Biochemist: How does a small protein grip a site where greasy strand residues lie among polar side chains and acidic loops? Our target is an iron-sulfur cluster biosynthesis protein from Actinomycetes.

Target sequence: MLVLTPAAVEAVRAVTSAPNIPESAGLRIGSSGDGQGTLQLSAAEQPSEGDQVVEGEGARVFLEPRVADFLDNKTLDVQLDEQGTAHFLLLDQA

Starting minibinder: SSRELAEEFLEELREVLRENFPEETAERYYKQVLEAVRGENIFFHFNGGVSLSVTEGEDGKTVTLSFQLFDKNGNVIKRKRIEFPKQ

Folding the sequences together gives this model.
């Protein structure tokens, strides 16, 4: 199952707390390609049909079916730059 | 101009992708970026350690593009950031 670091939890909560976004919102992770190694991440108000939902500590992540198996052994991490811009990375669960 | 800044950013990102992925893969990733940069508050992770962030500025009138290349330990090797007005 996909795991979020503490930094990723905070980033997901921040992205989903923008004005006019419902409290049920989450970060959706999908692929813009053929489902291997390329992730697109953005806020969504609710999961799409068939999405896997991962929740913890007020952070919700919705996994598109094409990427769910790929992400099952990954950890989502975040680094902030000095201006506070988030950069998402994937790490292996070893 | 904003167009020139965006073009310089995208060309530098394309070069980073070509340096870190096989040519065919790098061009495929670059095409995905071109299709997505018209959005806002969108993040990408390309396997192998390239991150792209497309975010709206705090005043709602600008767009920030930022990429980072990470090594396998998570250290930033290269980065570029630009900000330009929305159209």
């Amino acid at each position: 199952m996909l795991v979020l670091t503490p930094a990723a939890v905070e980033a997901v909560r921040a992205v989903t707390s923008a004005p006019n976004i419902p409290e049920s919102a989450g970060l959706r992770i999908g692929s813009s390609g053929d489902g291997q190694g390329t992730l697109q991440l953005s806020a969504a108000e609710q999961p799409s049909e068939g999405d896997q939902v991962v929740e913890g500590e007020g952070a919700r992540v919705f996994l598109e079916p094409r990427v769910a198996d790929f992400l099952d052994n990954k950890t989502l991490d975040v680094q902030l730059d000095e201006q506070g811009t988030a950069h998402f990375l994937l790490l292996d669960q070893a | 101009s904003s167009r020139e800044l965006a073009e310089e950013f995208l060309e530098e990102l394309r070069e980073v992708l070509r340096e870190n992925f096989p040519e065919e893969t790098a061009e495929r990733y670059y095409k995905q970026v071109l299709e997505a940069v018209r959005g806002e508050n969108i993040f990408f992770h390309f396997n192998g350690g390239v991150s792209l962030s497309v975010t709206e500025g705090e005043d709602g009138k600008t767009v920030t593009l930022s990429f980072q290349l990470f090594d396998k330990n998570g250290n930033v090797i290269k980065r570029k950031r630009i900000e330009f007005p929305k159209q």

Structural biologist: It has to pay for the water it displaces with close packing and matched polar groups. All structures and binding effects here are computed, not measured. Each step is compared with the reference, the best design so far.

Biochemist: What does Q32->I + T64->V do to the binder?

Structural biologist: It is computed to be strongly unfavorable. Binder Q32, in helix 2, hydrogen-bonds to target S32, while T64 in strand 3 has no stable partner. The variant has no reliable pose, leaving the cause open.

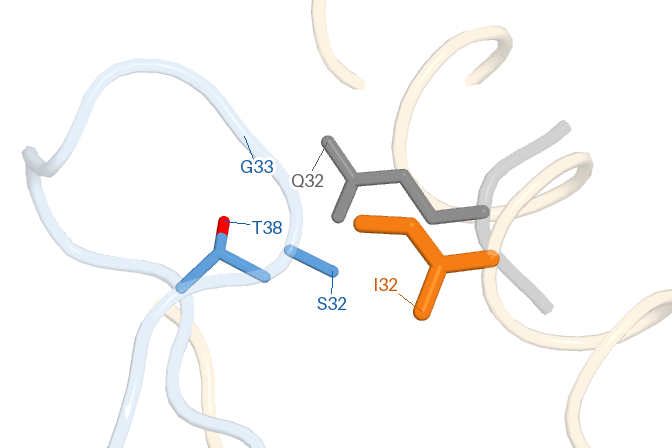
Q32->I overlaid on the reference pose near target S32, G33 and T38, with the old side chain gray, the new orange and the target blue. Only one of the repeated predictions is pictured each time, with dashes for its possible hydrogen bonds; some don't hold up in repeat predictions, and the text doesn't count them.

Biochemist: And F43->L + F44->Q, in strand 1?

Structural biologist: Very unfavorable, with no dependable docking. Binder F43 nestles against target V15, L41 and F88, and F44 against target S32 and Q40. Removing both rings probably sacrifices buried surface.

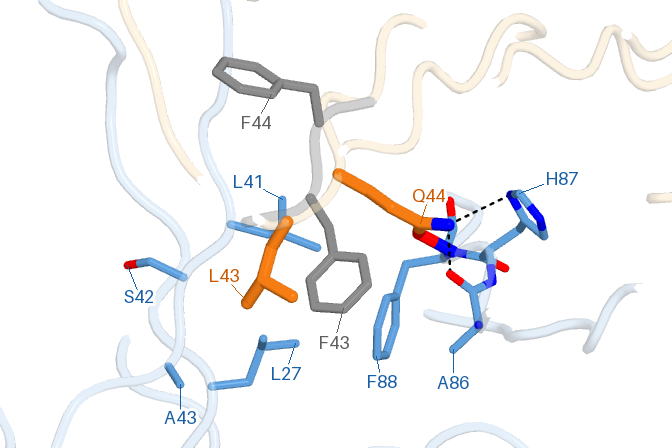
F43->L + F44->Q with target L41, A86, H87 and F88.

Biochemist: What about F44->Y + F46->L?

Structural biologist: That too is computed to be highly unfavorable. It adds a hydroxyl at binder position 44 and removes the strand 1 ring resting on target T38. Without a credible pose, I cannot separate the effects.

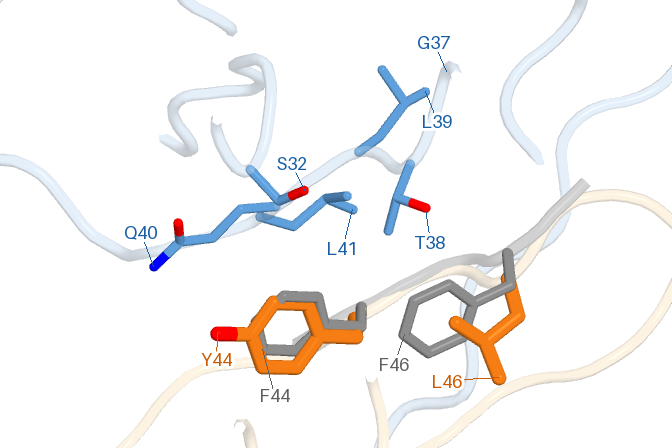
F44->Y + F46->L near target S32, T38 and Q40.

Biochemist: In strand 3, S66->T + F70->M?

Structural biologist: The prediction is sharply unfavorable, and the placement uncertain. Binder S66 hydrogen-bonds to target H87, and F70 covers target Q79 and L89. Added branching or a flexible chain replacing a flat ring could disturb that fit.

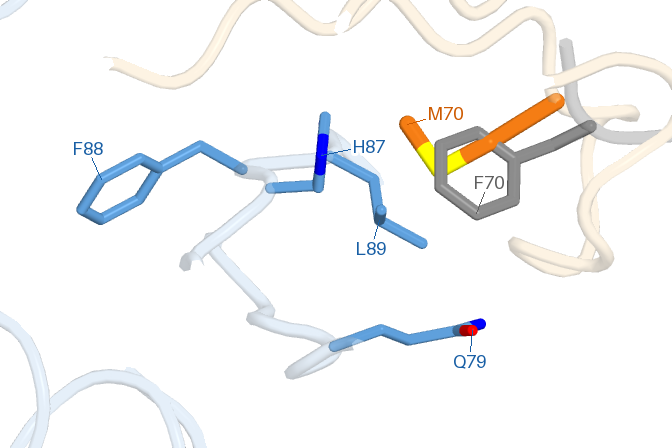
F70->M overlaid on the reference pose beside target Q79, H87 and L89.

Biochemist: How does F44->V + N47->P fare?

Structural biologist: It is computed to be strongly favorable and becomes the reference. Binder V44 only grazes target T38 and L39. In the loop, P47 still rests on target G37 but lacks asparagine's backbone hydrogen bond to it. Binder H45 also loses contacts with target F88 and L89. These losses don't explain the gain, though proline may stiffen the loop in a useful shape.

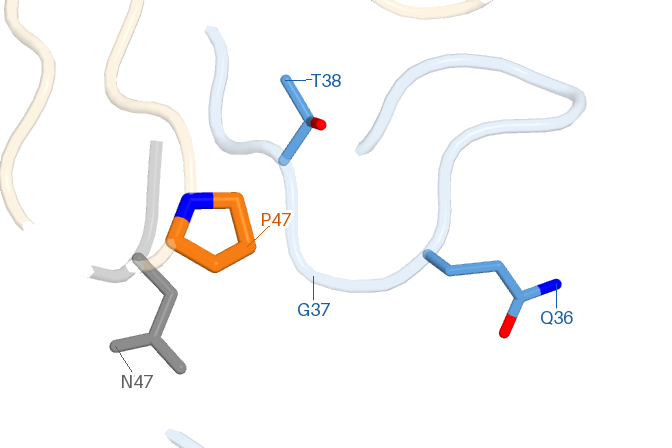
N47->P beside target Q36, G37 and T38.

Biochemist: From there, Q32->V + F67->V?

Structural biologist: Markedly unfavorable, with no settled pose. Valine cannot reproduce glutamine's hydrogen bond to target S32. Binder F67, in strand 3, hardly reaches target H87, so shrinking it might instead harm the fold.

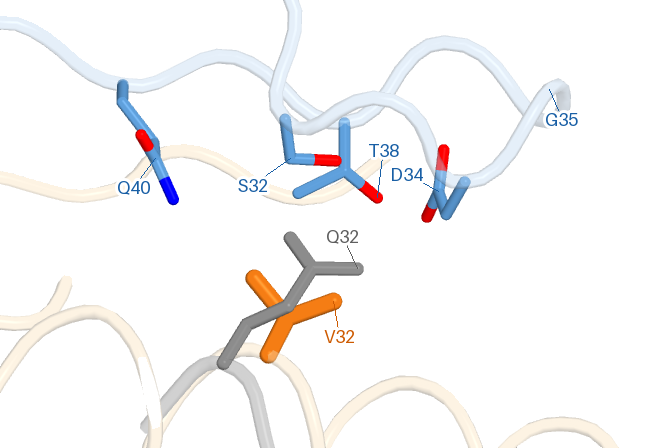
Q32->V near target S32, D34 and T38.

Biochemist: What happens with H45->F + S51->N?

Structural biologist: The pair is computed to be very unfavorable and cannot be placed reliably. Binder H45, in strand 1, pairs backbones with target L39 and leans on target L90; S51, in strand 2, hydrogen-bonds to target H87. Both spots may be sensitive to size and polarity.

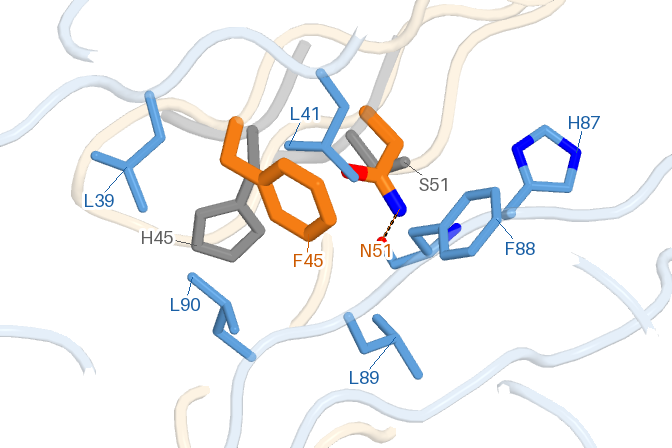
H45->F + S51->N with target L39, H87 and L90.

Biochemist: And F43->V + V76->Q?

Structural biologist: Heavily unfavorable, again without a trustworthy pose. Valine is probably too short to fill the hydrophobic patch around target L41. Binder loop residue V76 merely brushes target Q79, but its substitution could contribute.

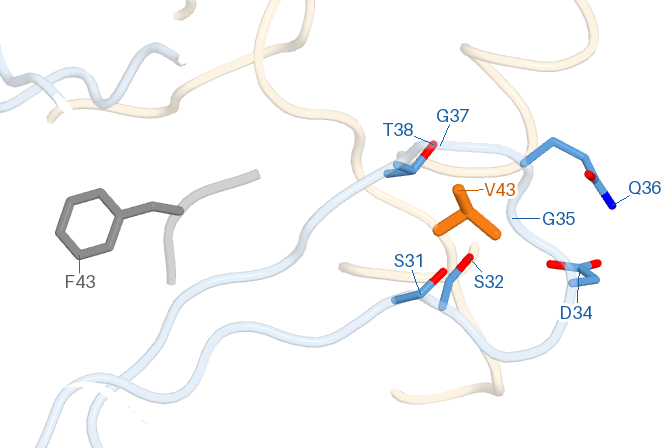
F43->V overlaid on the reference pose, with target S32, D34 and T38 drawn.

Biochemist: What of V44->K + H45->Y?

Structural biologist: The computed effect is strongly unfavorable, and no clear complex emerges. Lysine brings charge near target T38 and L39, while tyrosine may crowd histidine's place against target L90.

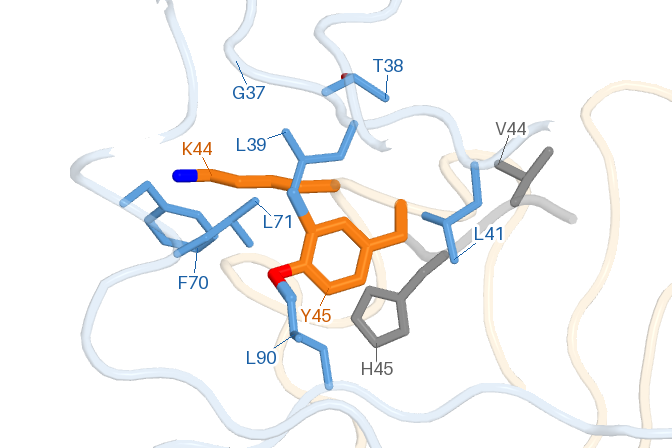
V44->K + H45->Y near target T38, L39 and L90.

Biochemist: How about H45->N + R81->T?

Structural biologist: Highly unfavorable, with the docking unresolved. Binder R81, in strand 4, forms a salt bridge with target D81 and contacts target Q83 and T85. Threonine lacks that reach and charge, and asparagine gives up the ring against target L90.

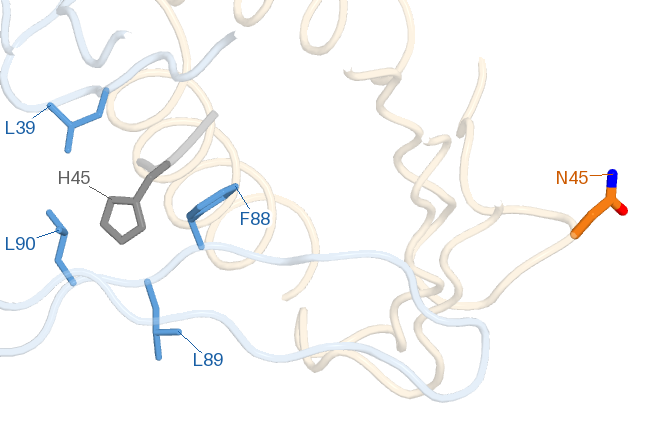
H45->N overlaid on the reference pose beside target L39, F88 and L90.

Biochemist: And H45->Y + R81->L?

Structural biologist: This is also computed to be very unfavorable, with no secure pose. Leucine cannot make the salt bridge either. Every replacement of binder H45 fares badly, although always alongside another substitution.

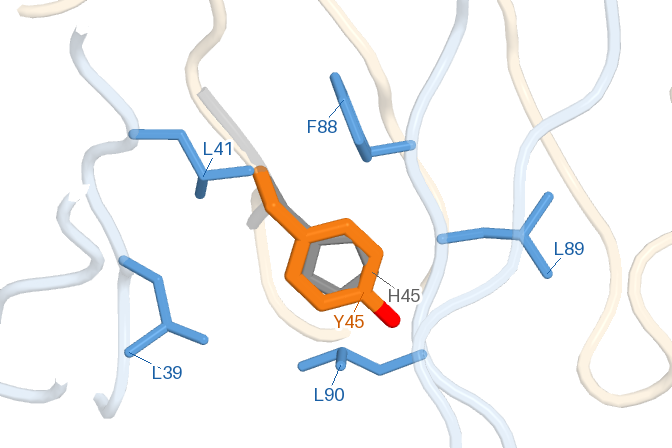
H45->Y among target L39, L41, F88 and L90.

Biochemist: What follows from F46->L + Q68->Y?

Structural biologist: A sharply unfavorable prediction and no convincing placement. Leucine may cover target T38 less well, and tyrosine may be too bulky where binder Q68, in strand 3, meets target H87.

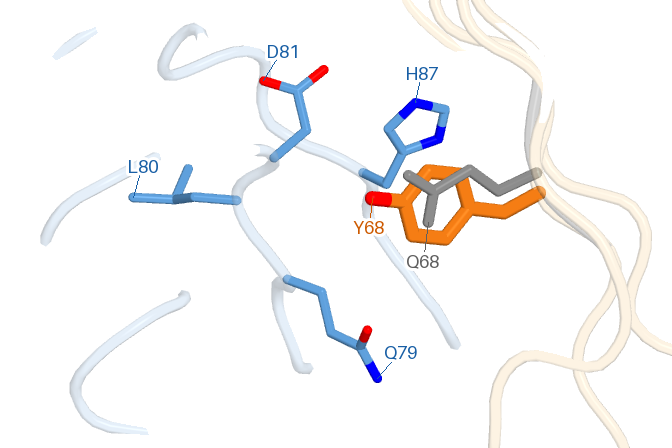
Q68->Y near target Q79, D81 and H87.

Biochemist: What about Q32->I + T55->V?

Structural biologist: It is computed to be favorable, and both substitutions carry forward. Binder I32 trades a hydrogen bond for packing against target S32 and T38. Position 55, in strand 2, previously without a partner, now skims target T85. Binder F43 gains contact with target A86, and S53 hydrogen-bonds to target H87. Since isoleucine is acceptable here, its earlier poor showing may reflect T64->V or the different background.

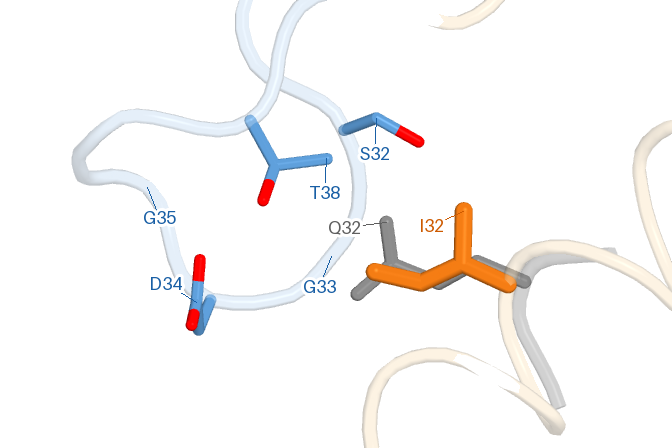
Q32->I beside target S32, D34 and T38.

Biochemist: And S51->L + F70->H?

Structural biologist: Strongly unfavorable in the computation. Binder L51 touches target H87 and L89 but loses serine's hydrogen bond. Position 70 exchanges target Q79 and H87 for L89, and binder F43 leaves target A86, though I32 reaches target D34. New packing apparently fails to repay the losses around target H87.

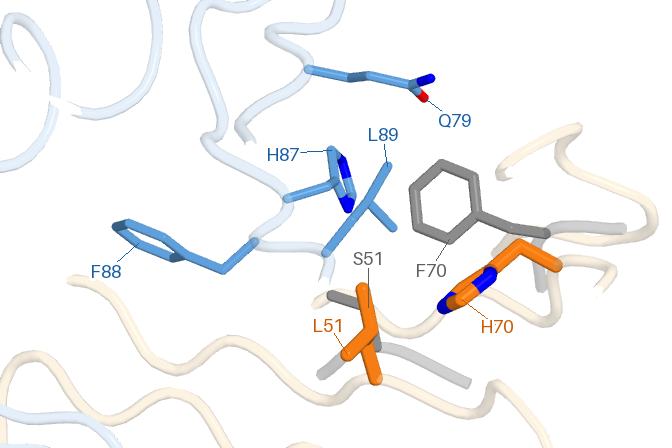
S51->L + F70->H with target Q79, H87 and L89.

Biochemist: How does V44->F + L65->W come out?

Structural biologist: The computed result is favorable, giving a new reference. The restored binder F44 lies against target Q40, where valine made only glancing contacts nearby, although S53 loses its bond to target H87. Binder position 65, in strand 3, has no lasting target contact before or after. Tryptophan might help the fold, but neither substitution is isolated.

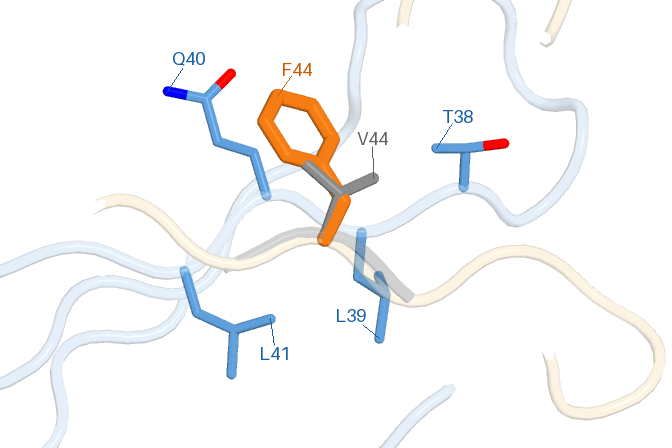
V44->F near target T38, L39 and Q40.

Biochemist: In the loops, P47->N + K61->E?

Structural biologist: That is computed to be markedly unfavorable. Proline's packing against target G37 gives way to faint contact with target Q36 and G37. This fits the idea of a stiffened loop, although the charge reversal at binder position 61, which has no consistent target partner, could also matter.

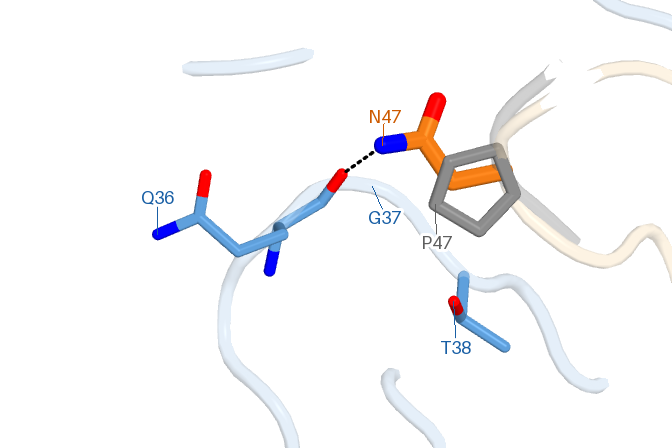
P47->N beside target Q36, G37 and T38.

Biochemist: In helix 2, R28->M + I32->V?

Structural biologist: Very unfavorable, with no dependable pose predicted. Methionine cannot keep binder R28's salt bridge to target D34, and valine shortens a side chain already only just reaching target S32 and T38.

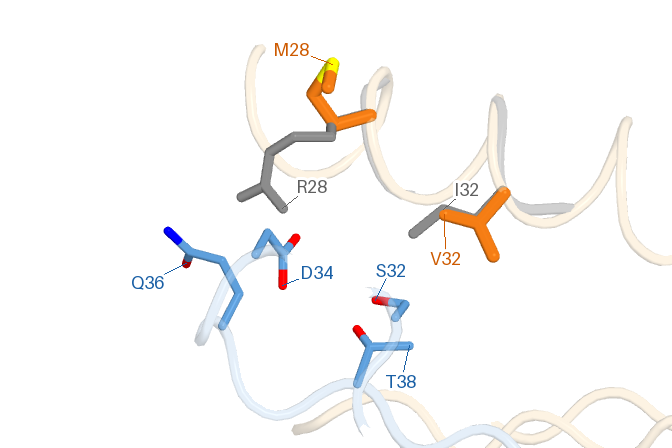
R28->M + I32->V overlaid on the reference pose near target S32, D34 and T38.

Biochemist: Which design comes out best overall?

Structural biologist: The one carrying Q32->I + N47->P + T55->V + L65->W, with F44 restored. It is computed to be strongly favorable relative to the start, and its interface is predicted with confidence.

Its sequence: SSRELAEEFLEELREVLRENFPEETAERYYKIVLEAVRGENIFFHFPGGVSLSVVEGEDGKTVTWSFQLFDKNGNVIKRKRIEFPKQ

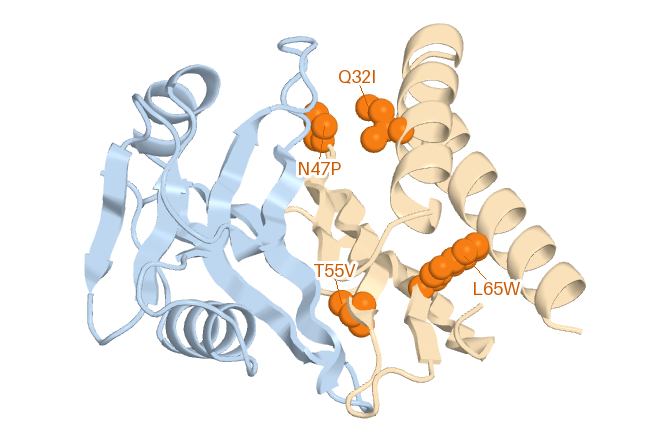
The final complex, with the target pale blue, the binder pale orange and side chains differing from the start as orange spheres.

Biochemist: So what does this target want from a binder?

Structural biologist: The predictions favor a strand that pairs backbones with target L41 and L39 through binder F43 and H45. A large hydrophobic ring at 43 covers target V15, L41, A86 and F88, and histidine at 45 meets target L89 and L90. Binder F44 and F46 lie on target Q40 and T38, followed by proline against target G37.

Around target H87, they favor small hydrogen-bonding serines at binder positions 51 and 66, with packing from Q68 and aromatic F70. Binder arginines 28, 79 and 81 pair with target D34, E82 and D81, respectively.

They argue against shrinking binder F43, F46 or F70, replacing H45 or P47, enlarging those serines, or neutralizing R28 or R81. Because every substitution comes paired, each preference remains an inference.